A phenylalanine on a helix of the bacterial protein DarP is the landmark of this site, with several side chains of a 73-residue helical minibinder gathered around its ring. All structures and binding effects here are predictions from modelled interfaces, not measurements.

Target: MTHMEEEKKSKTQAKKEMHDLQKLGERLSELSASQIDGMPVPDKLKEALHFVKTIKSHGARSRQMQYIGALMRDVDMEPVQTSLGLIQSGHKIDVAAFLETEKLRDRLLEDNKDALEEVVTRFPEIDRQHLNQLVRNARKESDQNKPPKSKKALFRYLKDFVDNENSIR

Starting binder: HEMTPEEAEKFLEETAEALGTPEFREELKDPVFAKKLFDKMMDVHENHVDNPKIMEMLRKVAEQVLAAREAAQ

A model of the two together, with the target as the first chain:
């Protein structure tokens, strides 16, 4: 009976799935050009979505939406829904965290013992020994005109703590 | 593909100029567009960390993005 239950989705379930697919097609058609380019869909569907944005005639648009709907039948919905969820939930751009991390790194590199104590006090989970090593190595690399490996690592290390602090809010 | 210093400067100059336009500010409300922009800015940051001109340009662009984002709230 399990196999027949899988084959025999109720007509109500089939209509709901088709309705959901139509809704998804409309949501995709409302995305910006750059959002469409980032979607995990076939190139034909991307092209059809871009084209529908240029159509002024309601009749021509309706026909293009029917074509989009046909293309949608071959699309794996799960990755598409995931990408749309990211768009709708809003990935926070944390430009403020970038600017803050830059300031912290620069203060630490300016041989500022007060900056080290501030960072350790602000982020009690931070590894003080590791932080000190990154700072010393970054200064040494700078003095020797070496590639700034530790300066980059220091930024990434601090950024993890700054990002985590902001996510708690 | 990493940007050369010249490509990074051009990218930052064009982005700063675009941030002065309403069309770009509207597009910046799109989280996917904003993420792509920020990812490019972080690539520039990592690859040009010892270039003081590029870092100052990047800091100014970042401040402009932050200001545009806060105005949209």
């Amino acid at each position: 009976m399990t196999h027949m239950e899988e084959e025999k989705k109720s007509k109500t379930q089939a209509k709901k799935e088709m309705h959901d697919l139509q809704k998804l097609g409309e949501r995709l058609s409302e995305l910006s050009a750059s959002q469409i380019d980032g979607m995990p869909v076939p190139d034909k569907l991307k092209e059809a979505l871009h084209f529908v944005k240029t159509i002024k005639s309601h009749g021509a648009r309706s026909r293009q939406m029917q074509y989009i709907g046909a293309l949608m039948r071959d699309v794996d919905m799960e990755p598409v829904q995931t990408s749309l969820g990211l768009i709708q939930s809003g990935h926070k751009i944390d430009v403020a965290a970038f600017l803050e991390t830059e300031k912290l790194r620069d203060r630490l590199l300016e041989d500022n013992k007060d900056a080290l104590e501030e960072v350790v006090t602000r982020f009690p989970e931070i590894d003080r020994q590791h932080l000190n090593q990154l700072v010393r190595n970054a200064r040494k690399e700078s003095d020797q005109n070496k590639p700034p490996k530790s300066k980059k690592a220091l930024f990434r290390y601090l950024k993890d703590f700054v990002d985590n602090e902001n996510s708690i809010r | 593909h990493e940007m050369t210093p010249e490509e990074a400067e051009k990218f930052l100059e064009e982005t700063a100029e675009a941030l002065g336009t309403p069309e770009f500010r509207e597009e910046l409300k799109d989280p996917v567009f904003a993420k792509k922009l920020f990812d490019k800015m972080m690539d520039v940051h990592e690859n040009h960390v010892d270039n003081p001109k590029i870092m100052e340009m990047l800091r100014k662009v970042a401040e402009q993005v932050l200001a545009a984002r806060e105005a949209a709230q």

That phenylalanine is the target's F98, which faces binder helices 3 and 4. Each round makes swaps in the template, the best binder so far, and compares the result with it.

## Round 1: E46D/V49E

Binder E46, on helix 3, hydrogen-bonds to target K152 and pairs with R156; V49, in the next loop, rests against target P148, K151 and K152. With E46D/V49E in place, the binder is predicted to underperform the template badly. D46 hardly reaches K152, and E49 trades its packing for a salt bridge to target R105, probably poor compensation.

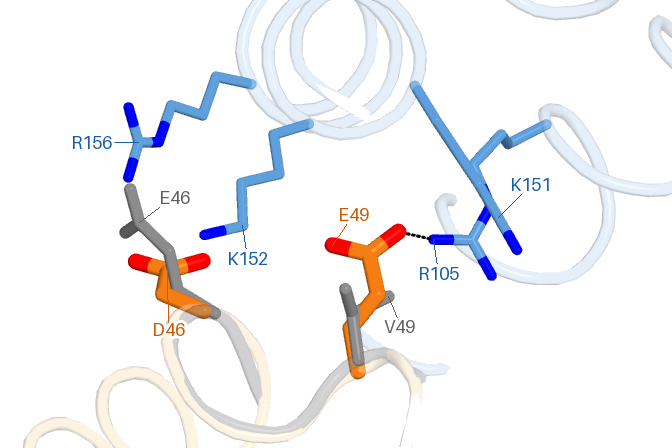
V49E and E46D near target R105, K151, K152 and R156, with the old binder overlaid on the new pose (old side chains gray, new orange, target blue). In every panel, a dashed line is a polar contact in that particular model; some don't hold up in repeat predictions, and the text doesn't count them.

## Round 2: F33W/H45E

On binder helix 3, F33 has no steady contact, while H45 lies against target F98 and F155 and hydrogen-bonds to E102. Seemingly, the variant's predicted affinity is far lower than the template's. W33 stays clear of the target. E45 pairs with target R105 but loses the bond to E102, which may repel another acid.

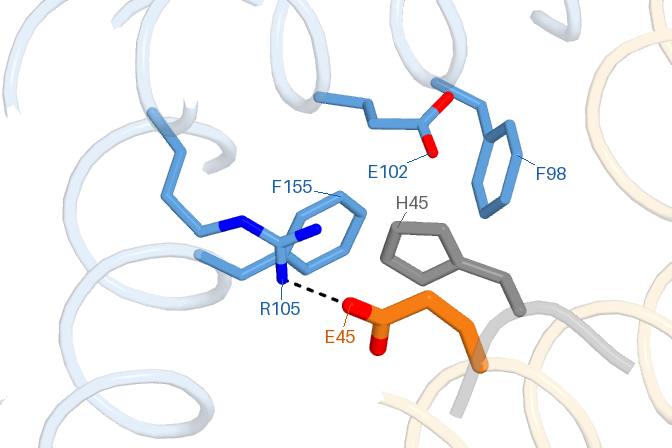
H45E with target F98, E102, R105 and F155.

## Round 3: E27M/H45N

Binder E27, on helix 2, has no lasting contact; H45 sits by the target's two phenylalanines and E102. If these swaps go ahead, the template is expected to be roughly matched. M27 finds no partner, and neutral N45 keeps the aromatic contacts without the E102 bond, suggesting that bond is dispensable.

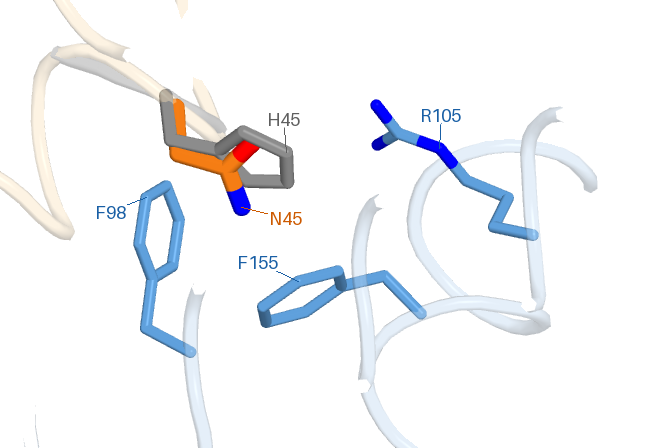
H45N with target F98, R105 and F155, the old binder overlaid on the new pose.

## Round 4: F33Y/V49I

Binder F33 is off the interface, and V49 meets target P148, K151 and K152. With F33Y/V49I in place, predicted binding about matches the template's. Y33 remains uninvolved, and the slightly larger I49 touches the same residues as valine.

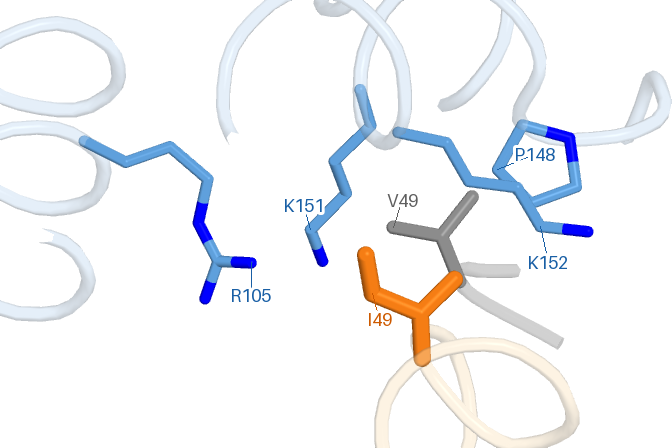
V49I with target R105, P148, K151 and K152.

## Round 5: V49I/R59M

The same swap at binder V49 now accompanies one at R59, on helix 4, which only grazes target L99. The variant's computed affinity is higher, and it becomes the template. I49 adds contact with target R105 and a backbone hydrogen bond to K151, while M59 lies across F98, L99 and E102. Since V49I brought no gain alongside F33Y, methionine covering this hydrophobic patch is the likelier cause.

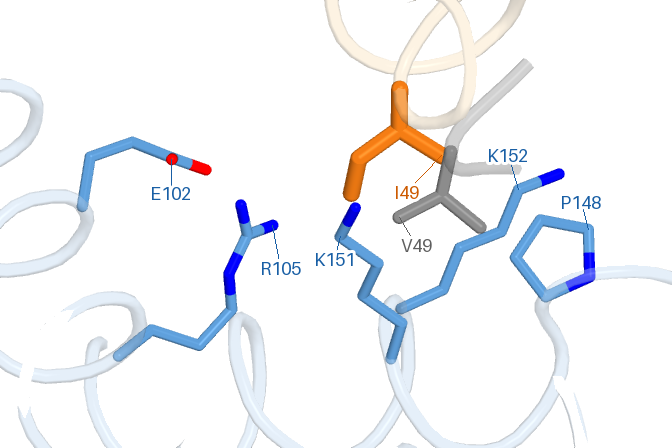
V49I with target E102, R105, P148, K151 and K152.

## Round 6: K35S/A62L

Binder K35, on helix 3, brushes target H91; A62, on helix 4, sits against F98 and L99. If both swaps go ahead, the template is predicted to be much the better binder. S35 changes little. L62 adds target V95, but binder F38 and L58 lose F98, as though leucine props the helices away from the ring.

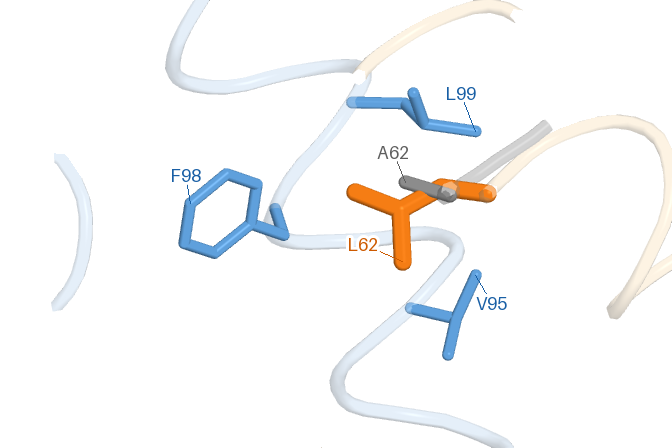
A62L with target V95, F98 and L99.

## Round 7: V32E/R69M

Binder V32, early in helix 3, has no steady partner, and R69, late in helix 4, skims target I93 and V95. With V32E/R69M in place, the binder outperforms the template in the prediction and replaces it. E32 touches target E30, and M69 settles on H91, K92 and V95. Binder L28 and P31 gain backbone hydrogen bonds to target Q88 and H91. Uncharged methionine plausibly suits the neighborhood of K92 better than arginine.

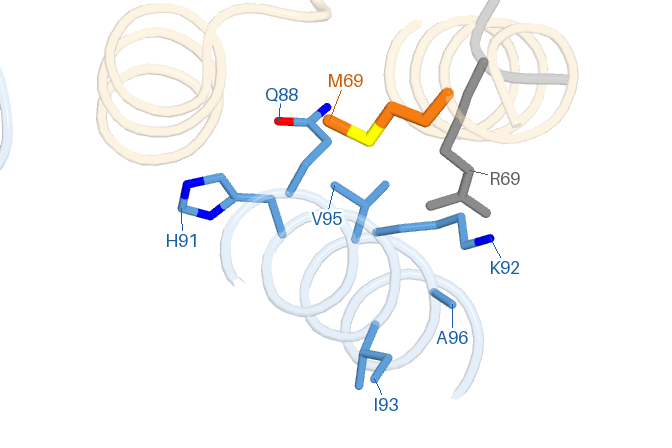
R69M with target Q88, H91, K92, I93, V95 and A96.

## Round 8: M42Y/M69T

Binder M42, on helix 3, touches target F98, and M69 covers H91, K92 and V95. The variant's modelled affinity falls far below the template's. Y42 keeps F98 and hydrogen-bonds to target K159, but T69 loses steady contact. Threonine is probably too short, though tyrosine may share the blame.

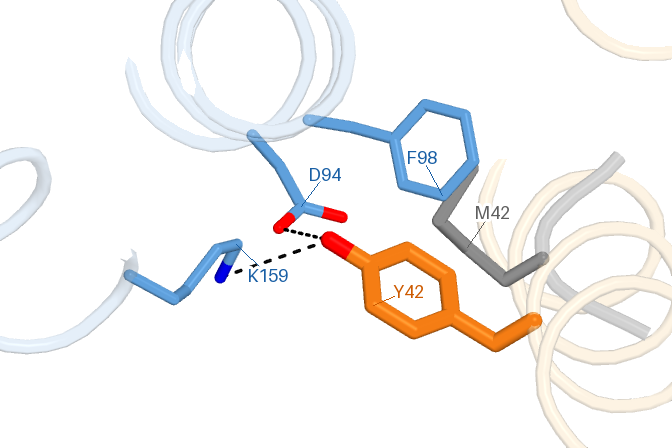
M42Y with target D94, F98 and K159.

## Round 9: L28E/M55Q

Binder L28, on helix 2, makes a backbone hydrogen bond with target Q88; M55, on helix 4, leans on E102. If these swaps go ahead, the template is expected to bind far better. E28 disengages, Q55 scarcely meets E102, and binder E46 loses its bonds to target K152. Both hydrophobic side chains may help seat the binder.

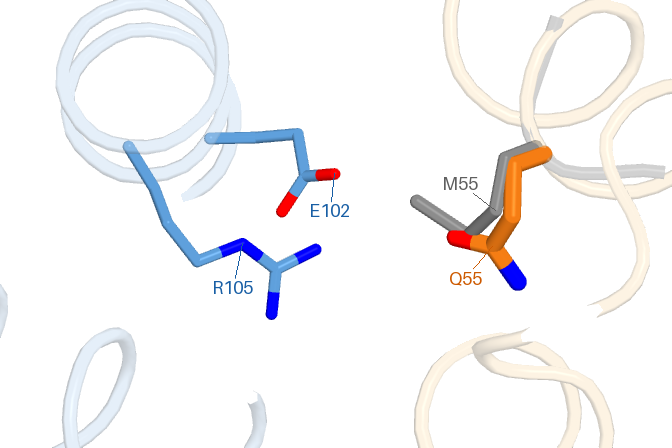
M55Q with target E102 and R105.

## Round 10: D30N/F38W

Binder D30, in a loop, lies near the like-charged target E30; F38, on helix 3, contacts target D94, V95 and F98. With D30N/F38W in place, the binder is predicted to roughly equal the template, which stays. N30 hydrogen-bonds to target E30, while W38 keeps V95 and F98 but loses D94. The effects may be small or may cancel.

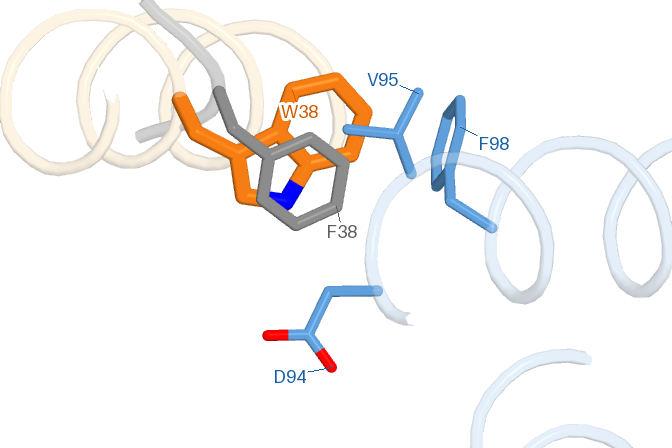
F38W with target D94, V95 and F98.

## Round 11: D50K/M69S

Binder D50, in the loop after helix 3, touches target P148 and pairs with K151; M69 covers H91, K92 and V95. The variant's predicted affinity is much lower. K50 hydrogen-bonds to target N145 and the K146 backbone but gives up the salt bridge, and S69 retains only K92. Reversing a charge beside lysines and shrinking residue 69 could both be costly.

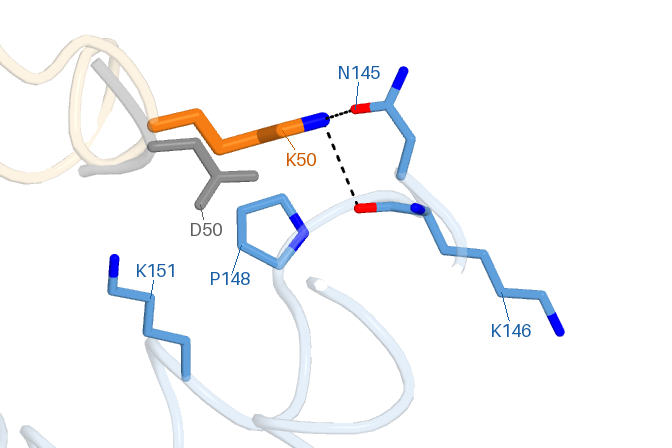
D50K with target N145, K146, P148 and K151.

## Round 12: E63L/E70I

On binder helix 4, E63 touches target L99 and pairs with K103, while E70 grazes K92. If both swaps go ahead, computed binding should about match the template's. L63 keeps L99 without the salt bridge, and I70 remains peripheral, so neither charge appears essential.

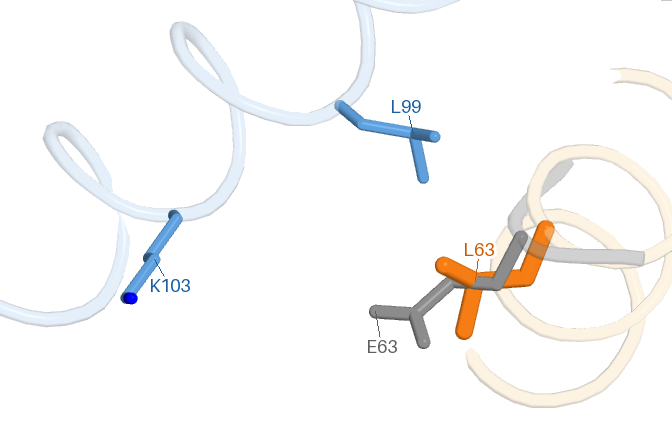
E63L with target L99 and K103.

## Round 13: K35Q/M59W

Binder K35 rests on target H91, and M59 spans F98, L99, E102 and K103. With K35Q/M59W in place, the binder is predicted to underperform the template. Q35 hydrogen-bonds to H91, but W59 keeps only L99 and E102, and binder F38 also leaves F98. A rigid indole probably follows this surface less well than flexible methionine.

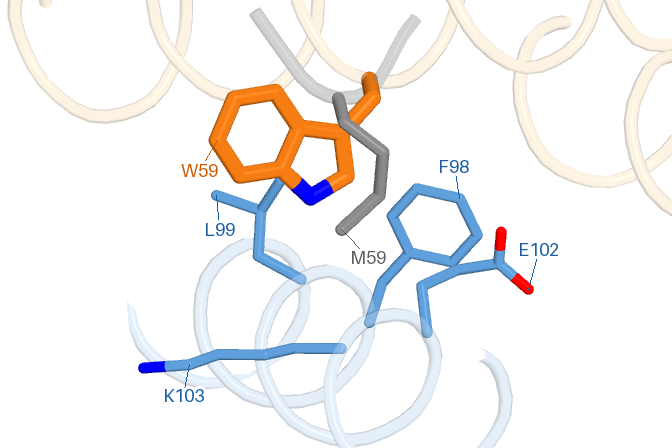
M59W with target F98, L99, E102 and K103.

## Round 14: H1Q/E32V

Binder H1, at the chain's tip, has no steady contact, while E32 lies against target E30. The variant's predicted affinity is higher, making it the new template. Q1 stays free, V32 meets target E30 and L31, and binder D30 forms a salt bridge with target R27. Removing an acid beside an acid likely helps, which suggests that R69M drove the gain in round 7.

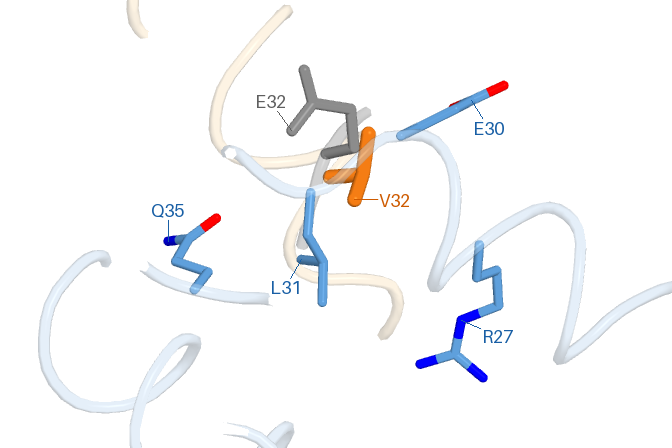
E32V with target R27, E30, L31 and Q35.

## Round 15: I49Y/A62W

Binder I49 nestles among target R105, P148, K151 and K152, and A62 faces F98 and L99. If these swaps go ahead, the template is expected to remain far stronger. Y49 keeps only P148 and K152, and binder D50 loses its salt bridge. W62 hydrogen-bonds to the target's V95 backbone, but binder F38 again loses F98, pointing to crowding as with leucine.

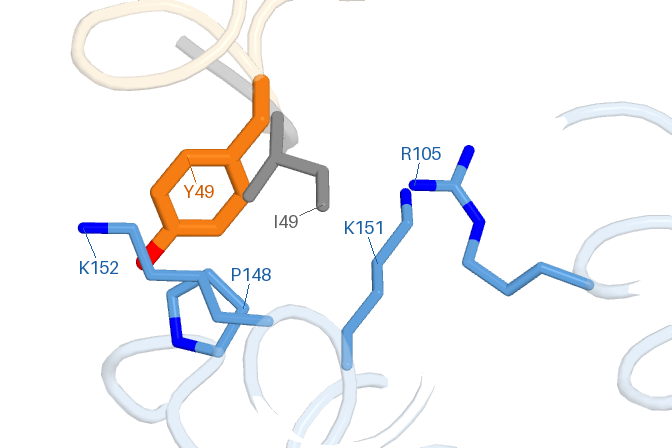
I49Y with target R105, P148, K151 and K152.

## Round 16: D30L/P31L

Binder D30 pairs with target R27; P31, opening helix 3, touches target L84, I87 and Q88 and makes a backbone hydrogen bond with H91. With D30L/P31L in place, modelled binding falls short of the template's. Binder L30 touches target E30 instead, and binder L31 contacts I87, Q88 and H91 but not L84. Losing the salt bridge or proline's rigidity could explain the drop.

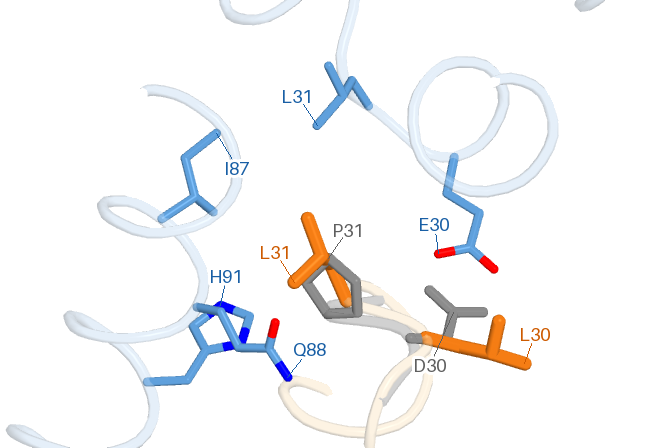
P31L and D30L with target E30, L31, I87, Q88 and H91, the old binder overlaid on the new pose.

## Round 17: L58P/L66F

On binder helix 4, L58 meets target F98, and L66 meets K92, A96 and L99. The variant's predicted affinity is far lower. No reliable bound structure emerges, so contacts cannot explain the result. Proline within a helix breaks backbone hydrogen bonding and is the natural suspect.

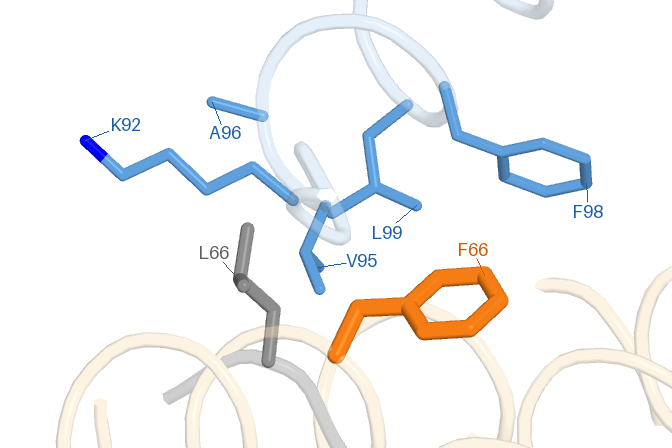
L66F with target K92, V95, A96, F98 and L99.

## Round 18: I49V/M69Q

Binder I49 reaches target R105, P148, K151 and K152, while M69 lies on Q88, H91 and K92. If both swaps go ahead, the template is predicted to bind far better. V49 loses R105 but gains a backbone bond to K151, and Q69 merely brushes target I93 and V95. Glutamine is about as long as methionine, so hydrophobic character, as well as reach, probably matters here.

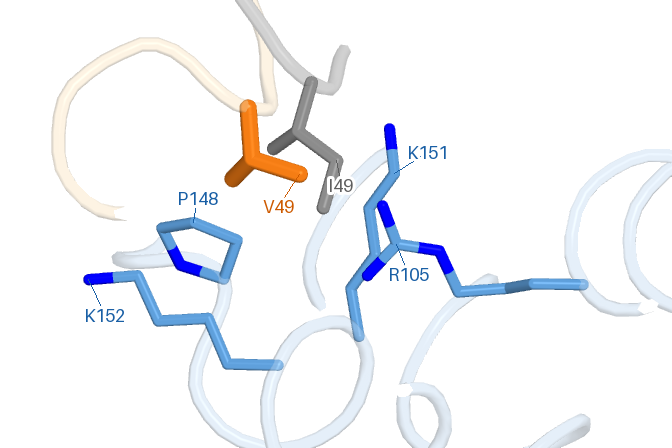
I49V with target R105, P148, K151 and K152.

## What the target wants

The best design comes from round 14. It carries H1Q/V49I/R59M/R69M and is predicted to bind far better than the starting binder, with a confidently modelled interface.

Final binder: QEMTPEEAEKFLEETAEALGTPEFREELKDPVFAKKLFDKMMDVHENHIDNPKIMEMLMKVAEQVLAAMEAAQ

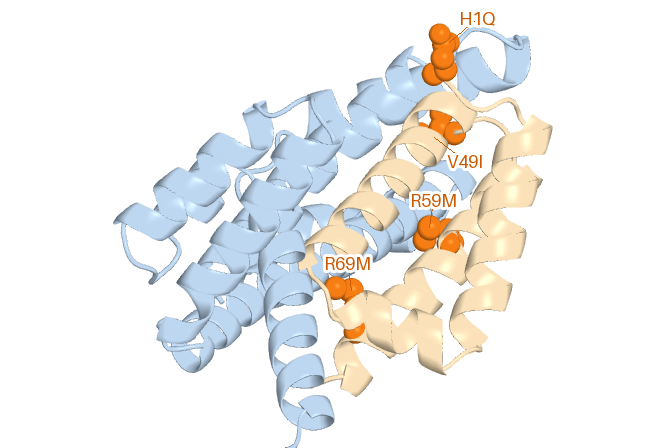
The final complex, target pale blue and binder pale orange, with side chains that differ from the start as orange spheres.

Because swaps came in pairs, single-position preferences are inferences. Around target F98 and L99, the predictions favor close hydrophobic packing from binder F38, M42, L58, M59 and L66, with a small alanine at 62 and a neutral polar residue, histidine or asparagine, at 45.

At one end of the interface, they favor binder M69 against target Q88, H91 and K92, supported by binder L28, P31 and V32. At the other, they favor isoleucine or valine at binder 49, flanked by acidic E46 and D50 facing the target's lysines, with M55 nearby on target E102.

The predictions argue against bulk at binder 62, tryptophan at 59, polar residues at 69, proline inside helix 4, and acids at 32 or 45, where the target already presents a glutamate.